# Side-chain preferences of a minibinder against FlaF

The target is the flagellar biosynthesis regulator FlaF from Hyphomicrobiales.

Target sequence: MIQVSYAEIESDSLVGSREREHQLLDQSIAMMDKALAEGPQSLAAVEAMHFTVRIWTHLLQDLAGTDNELPDDLRASLISIGIWILKEAESVRQGEGGSVEQIRDITMILRDGLQ

Starting binder sequence: MDKRFRLYVEAFEIIARAAGEDPEEFAKEFVEILAEVFGLSDEEVEELSEIIRERAREVKEEIKEEESQ

Modelled complex:
């Protein structure tokens, strides 16, 4: 099957960056829900934490970018949350008492705020 | 101070107050995470570390005052 590419998909990507962020947070939440069902030491938890770290590294770079139009106070708040998520995710990965449920709950709040 | 550093200090204050961790213990980890995410030079890390540690001490003292009456 050849890849299909058309202007509408490309346009949605360019115009809907907040919608893409919402989708990435949705996916991390779904992965964390699976991790909670299977246990914090499960393969699902490992996968959820890896994805969470990957998306938050990119989100943090966008928040700190010079072309980001959000107010400084909001950017600082979102950065502080992202740093906490990275720290907590690493604790989960190391088996050092991190909470997948807390990461998921905060992620849900952020996702809902992007609407 | 670098404009980026003001943003980082404000972010540090928010998380240090909310997380329930000792601000001074968290300060080093916070800077390490920032250095990795943003690709900070060794010189930038040293400068930011000094700023964040000083702010951590101030935040810790402010929390104590708020808790003690």
């Amino acid at each position: 099957m050849i890849q299909v590419s058309y202007a509408e998909i490309e346009s949605d990507s360019l115009v809907g960056s907040r919608e893409r962020e919402h989708q990435l947070l949705d996916q991390s939440i779904a992965m964390m829900d699976k991790a909670l069902a299977e246990g914090p030491q499960s393969l699902a938890a490992v996968e959820a934490m890896h994805f969470t770290v990957r998306i938050w590294t990119h989100l943090l770079q966008d928040l700190a970018g010079t072309d980001n139009e959000l107010p400084d106070d909001l950017r600082a708040s979102l950065i502080s949350i992202g740093i906490w998520i990275l720290k907590e995710a690493e604790s989960v990965r190391q088996g050092e008492g991190g909470s997948v449920e807390q990461i998921r709950d905060i992620t849900m709040i952020l996702r809902d705020g992007l609407q | 101070m670098d404009k980026r550093f003001r943003l980082y200090v404000e972010a540090f204050e928010i998380i240090a107050r909310a997380a329930g961790e000792d601000p001074e213990e968290f300060a080093k980890e916070f800077v390490e995470i920032l250095a990795e995410v943003f690709g900070l030079s060794d010189e930038e890390v040293e400068e930011l570390s000094e700023i964040i540690r000083e702010r951590a001490r101030e935040v810790k003292e402010e929390i104590k005052e708020e808790e003690s009456q």

All structures and changes in binding described here are computational predictions rather than experimental observations.

## The faces of the two binder helices

The first variant carries I15L in binder helix 1, and the modelled interface improves over the start. The starting design has no reliable placement on FlaF, whereas L15 now rests against target I83 and W84. Leucine branches farther from the backbone than isoleucine, which probably suits both the helix and this hydrophobic patch. The variant becomes the baseline, the best design so far, on which further mutations are made and judged.

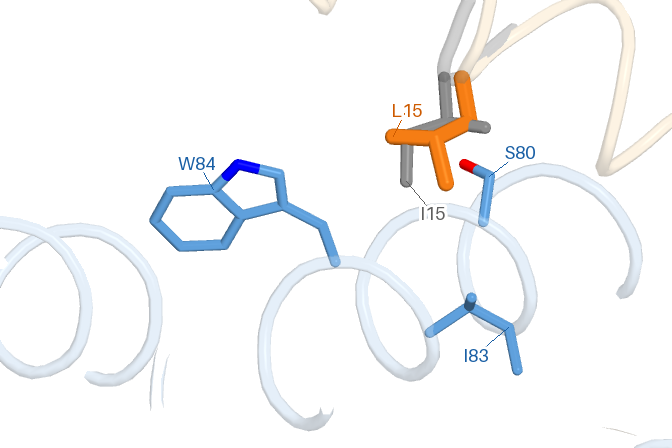
I15L beside target S80, I83 and W84, with the old side chain in gray, the new one in orange and target residues in blue. Dashes in these pictures mark polar contacts in a single prediction; the discussion ignores those that don't recur across predictions.

E10N, also in helix 1, is predicted to weaken binding. Binder E10 touches target A76 and lies near the like charge of target D73, yet with a neutral asparagine there the binder's position becomes uncertain. Asparagine's low helix propensity may outweigh any relief from repulsion.

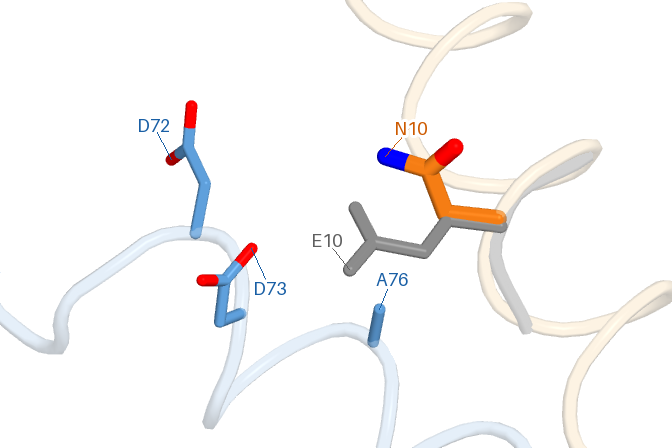
E10N with target D72, D73 and A76.

Combining A11V in helix 1 with L34V and F38Q in helix 2 gives much lower predicted affinity. In the baseline, A11 sits against target A76, I79 and S80, L34 meets target I83, and F38 covers target L60, Q61 and A64. The variant has no dependable docking arrangement. Crowding at position 11 and loss of the aromatic ring at 38 are plausible causes, but the three mutations cannot be separated here.

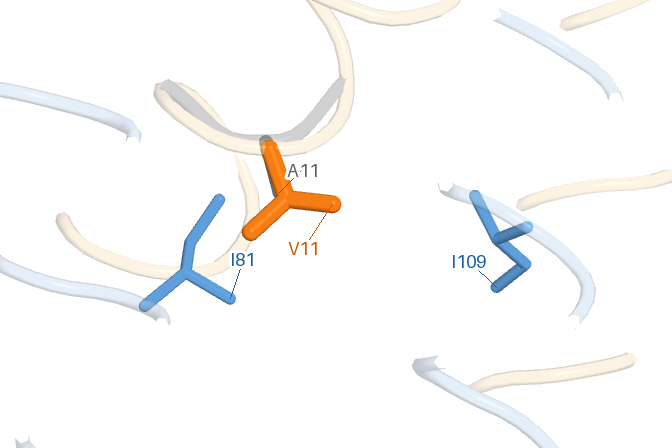
A11V with target I81 and I109, the old binder superimposed on the new pose.

With L15K in helix 1, the modelled interface deteriorates. The leucine's contacts with target I83 and W84 give way to a poorly defined complex, presumably because a charged amine is costly to bury against these nonpolar side chains.

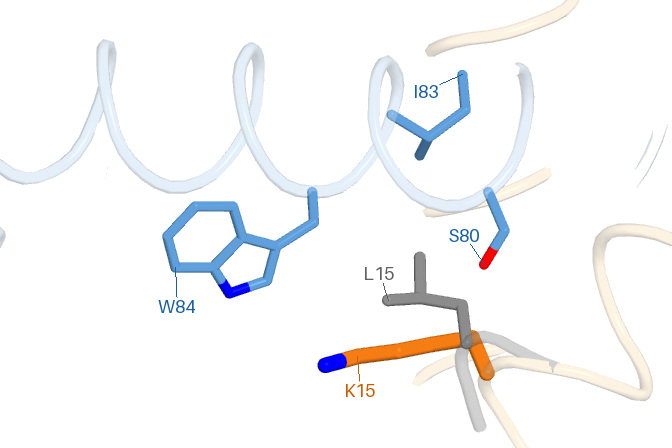
L15K with target S80, I83 and W84.

Predicted affinity is lower for I33V in helix 2. Binder I33 lies against target I83 and K87, and with valine the binder is no longer placed reliably. The two side chains differ by just one carbon, suggesting that reach matters here. The baseline still carries only I15L.

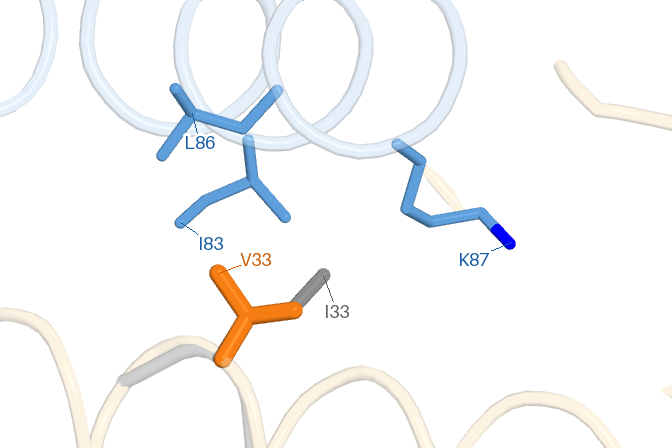
I33V with target I83, L86 and K87.

## The beginning of helix 2

F26L is predicted to strengthen binding greatly and joins the baseline. Both phenylalanine and leucine contact target K87, but a new interaction appears elsewhere, a backbone hydrogen bond from binder L15 to target S80. The smaller side chain may let helix 1 settle closer to FlaF, in which case the benefit arises partly away from the mutated site.

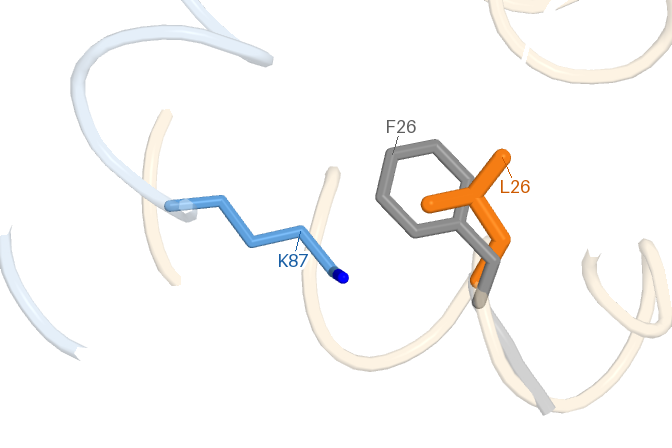
F26L with target K87, the old binder superimposed on the new pose.

At the same position, L26M lowers predicted affinity. Methionine does not maintain the leucine's contact with target K87, and the salt bridge between binder E29 and that lysine also disappears. A compact, branched side chain may support the lysine's aliphatic stem better than a flexible one does, helping to position its charged tip. L26 is retained.

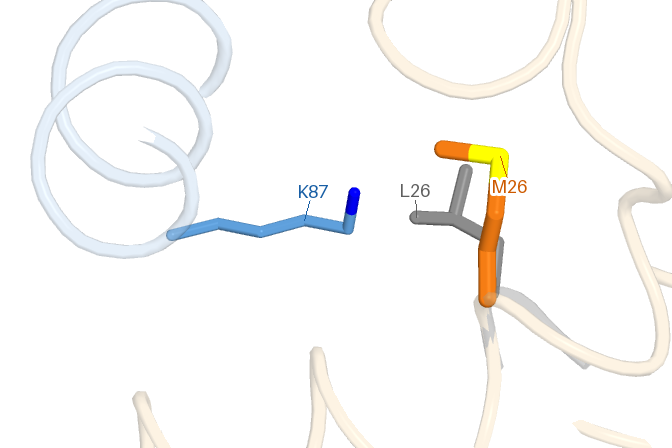
L26M with target K87.

## Nonpolar positions along both helices

The next variant combines L7A and I14L in helix 1 with I33V in helix 2, and the modelled interface deteriorates sharply. In the baseline, L7 contacts target R75, A76 and I79, I14 contacts target A76, S77 and S80, and I33 reaches target I83, L86 and K87. After the mutations, no binding mode stands out as credible. Shortening two side chains and reshaping a third probably loosens the fit, although the share of each is unknown.

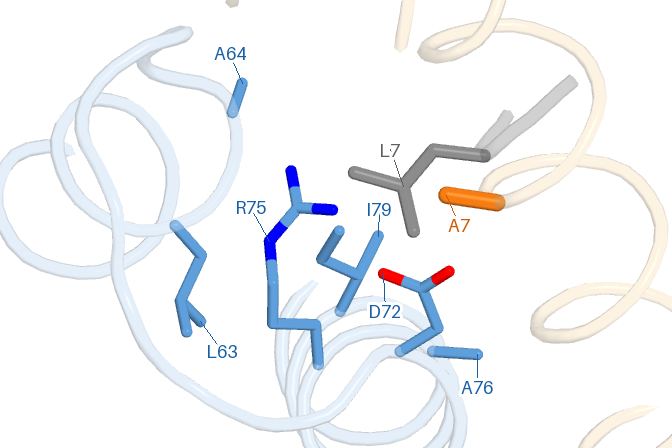
L7A with target L63, A64, D72, R75, A76 and I79.

A11L in helix 1 is predicted to weaken binding severely. The alanine's methyl group nestles among target A76, I79 and S80, whereas leucine leaves the docking unresolved. Binder and target probably approach too closely here to admit a larger residue, so added hydrophobic bulk would hold them apart.

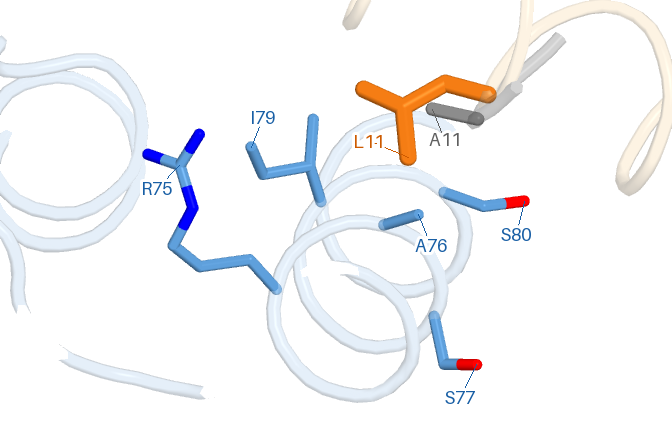
A11L with target R75, A76, S77, I79 and S80.

One helical turn earlier, L7I gives lower predicted affinity. Isoleucine keeps the contacts with target R75 and A76 but exchanges target I79 for D72. An aspartate is a less suitable partner for a hydrocarbon side chain, which may explain why an isomer of the same size fares worse.

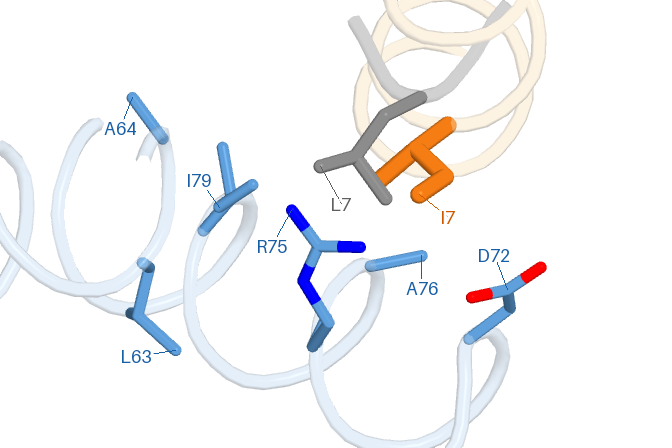
L7I with target L63, A64, D72, R75, A76 and I79.

When E10L in helix 1 accompanies I33V and F38S in helix 2, predicted affinity is far lower. L10 still touches target A76 and no longer sets a negative charge beside target D73. However, V33 keeps only target I83, losing L86 and K87, and S38 gives up the ring's contacts with target L60, Q61 and A64. The binder also shifts on the target. Lost packing along helix 2 is a likely explanation, though no single mutation is isolated.

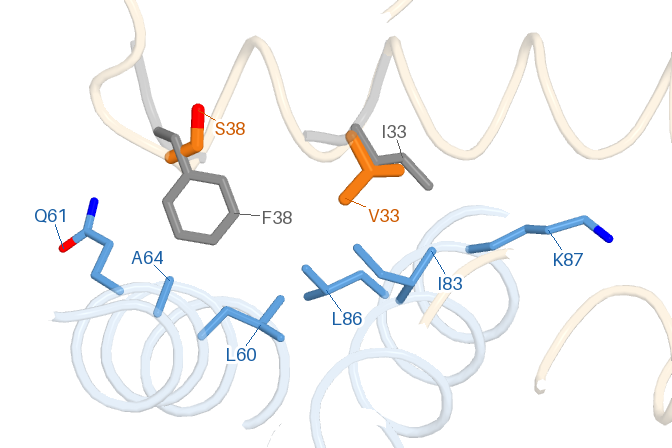
I33V and F38S with target L60, Q61, A64, I83, L86 and K87.

L15W in helix 1 is predicted to weaken binding. Tryptophan preserves the backbone hydrogen bond to target S80 and the contacts with target I83 and W84, but binder L26 loses touch with target K87. The large indole may be accommodated at the expense of the neighbouring helix's fit.

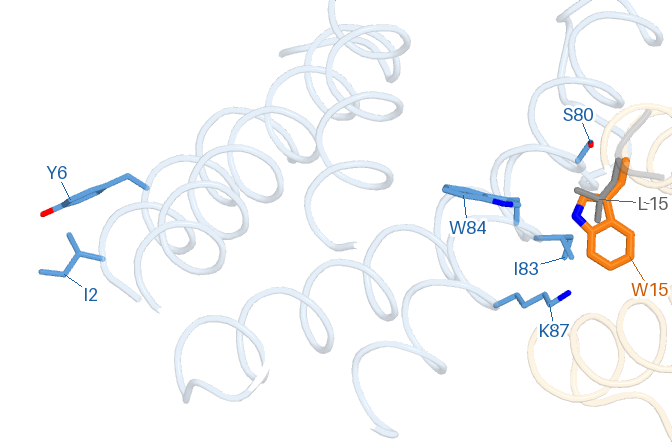
L15W with target I2, Y6, S80, I83, W84 and K87.

I33V is made alone again, now on the baseline containing L26, and the modelled interface deteriorates markedly. Valine still meets target I83 and L86 but no longer reaches K87. The penalty in both backgrounds supports the inference that isoleucine's extra carbon provides useful packing.

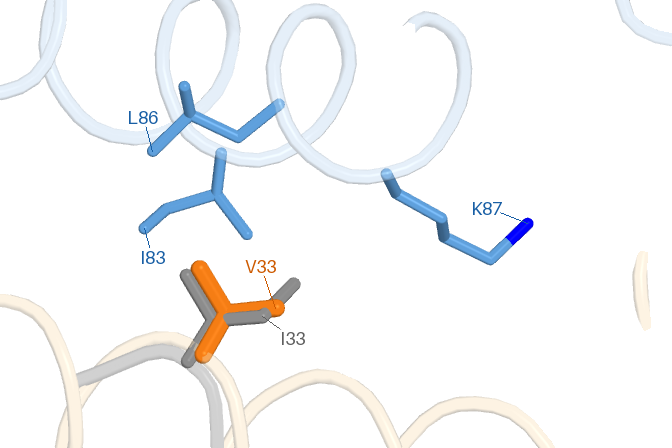
I33V with target I83, L86 and K87.

## Charged positions and the adjoining core

With E10R in helix 1, predicted affinity is higher. The glutamate touches target A76 and faces the negative charge of target D73, while arginine gives up the first contact and forms a salt bridge with the aspartate. Turning repulsion into attraction probably accounts for the gain, and arginine, unlike asparagine, is well suited to a helix. E10R joins I15L and F26L in the baseline.

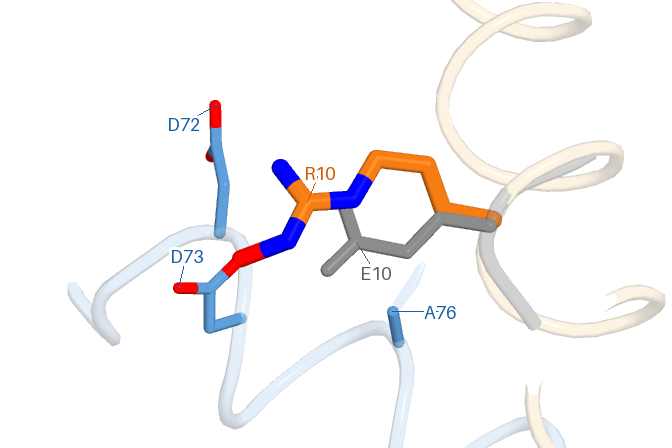
E10R with target D72, D73 and A76.

A variant with A11F in helix 1, E21Y in the connecting loop and F38K in helix 2 is predicted to weaken binding greatly. Its placement on FlaF is uncertain, and any of the mutations could contribute. A11F puts a ring where a methyl group meets target A76, I79 and S80. E21Y removes a salt bridge with target K87, and F38K introduces a charge where phenylalanine covers target L60, Q61 and A64.

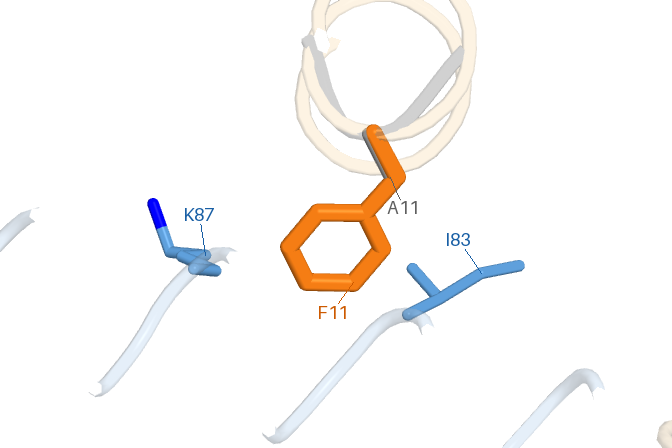
A11F with target I83 and K87, the old binder superimposed on the new pose.

Predicted affinity is much lower with L15V in helix 1. Leucine contacts target I83 and W84 and makes a backbone hydrogen bond to target S80, whereas valine yields no well-defined complex. Like the original isoleucine, valine branches at the beta carbon, and it is shorter as well, so it probably both fits the helix less well and falls short of the patch.

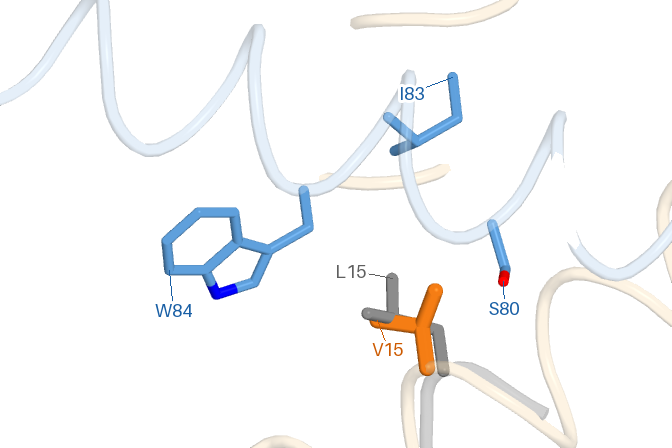
L15V with target S80, I83 and W84.

With A19S in helix 1 and E29D and L34V in helix 2, the modelled interface improves, and all three mutations are carried forward. Position 19 has no persistent target contact as either residue. D29 preserves the glutamate's packing and salt bridge with target K87, while V34 only grazes target I83, against which leucine rests more fully. These contacts do not explain the gain, and it cannot be assigned to one mutation.

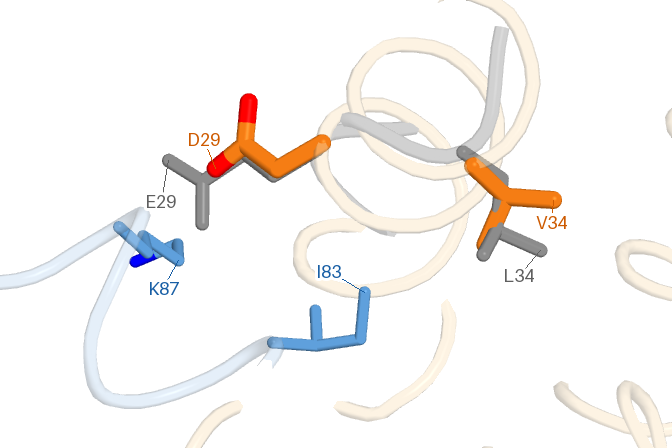
E29D and L34V with target I83 and K87.

## The interface as a whole

The best design overall carries E10R, I15L, A19S, F26L, E29D and L34V. Its predicted affinity is far higher than that of the start, and its interface is modelled with confidence.

Final binder sequence: MDKRFRLYVRAFEILARASGEDPEELAKDFVEIVAEVFGLSDEEVEELSEIIRERAREVKEEIKEEESQ

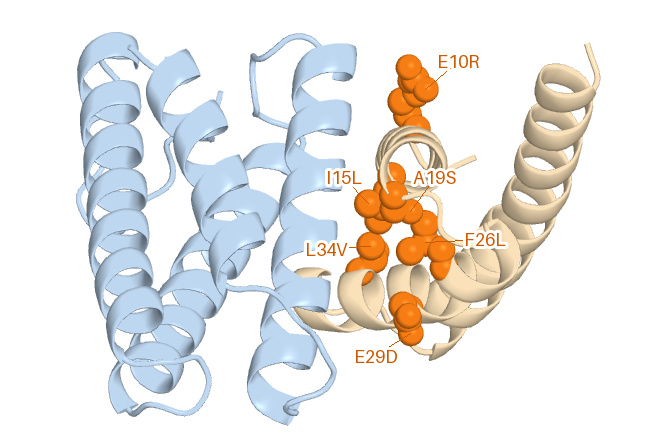
The whole final complex, with the target in pale blue, the binder in pale orange and the side chains that differ from the start as orange spheres.

The predictions favor closely fitted nonpolar side chains along the target helix that runs through A76, I79, S80, I83 and W84. On binder helix 1, this means leucine at 7 to reach target I79, a small alanine at 11, and leucine at 15 against target I83 and W84, with a backbone hydrogen bond to target S80. Binder I14 completes this face, although it is never varied alone.

On helix 2, the predictions favor leucine at 26 and isoleucine at 33, both against target K87. Binder F30 contacts target I83, while binder V37 touches target L60 and makes a backbone hydrogen bond to target Q61, but neither position is varied. Binder F38 covers target L60, Q61 and A64 and appears worth keeping, though its polar replacements occur only alongside other mutations. Position 34 can tolerate valine, at least in the final combination.

Around this core, the predictions favor complementary charge, with acidic residues at binder positions 21 and 29 pairing with target K87. Arginine is preferred at 10, although its salt bridge with target D73 does not persist in the final model, where it contacts target A76 instead.

The substitutions to avoid, according to the predictions, are added bulk at 11, beta-branched residues at 7 or 15, lysine or tryptophan at 15, asparagine at 10, phenylalanine or methionine at 26, and a shorter side chain at 33.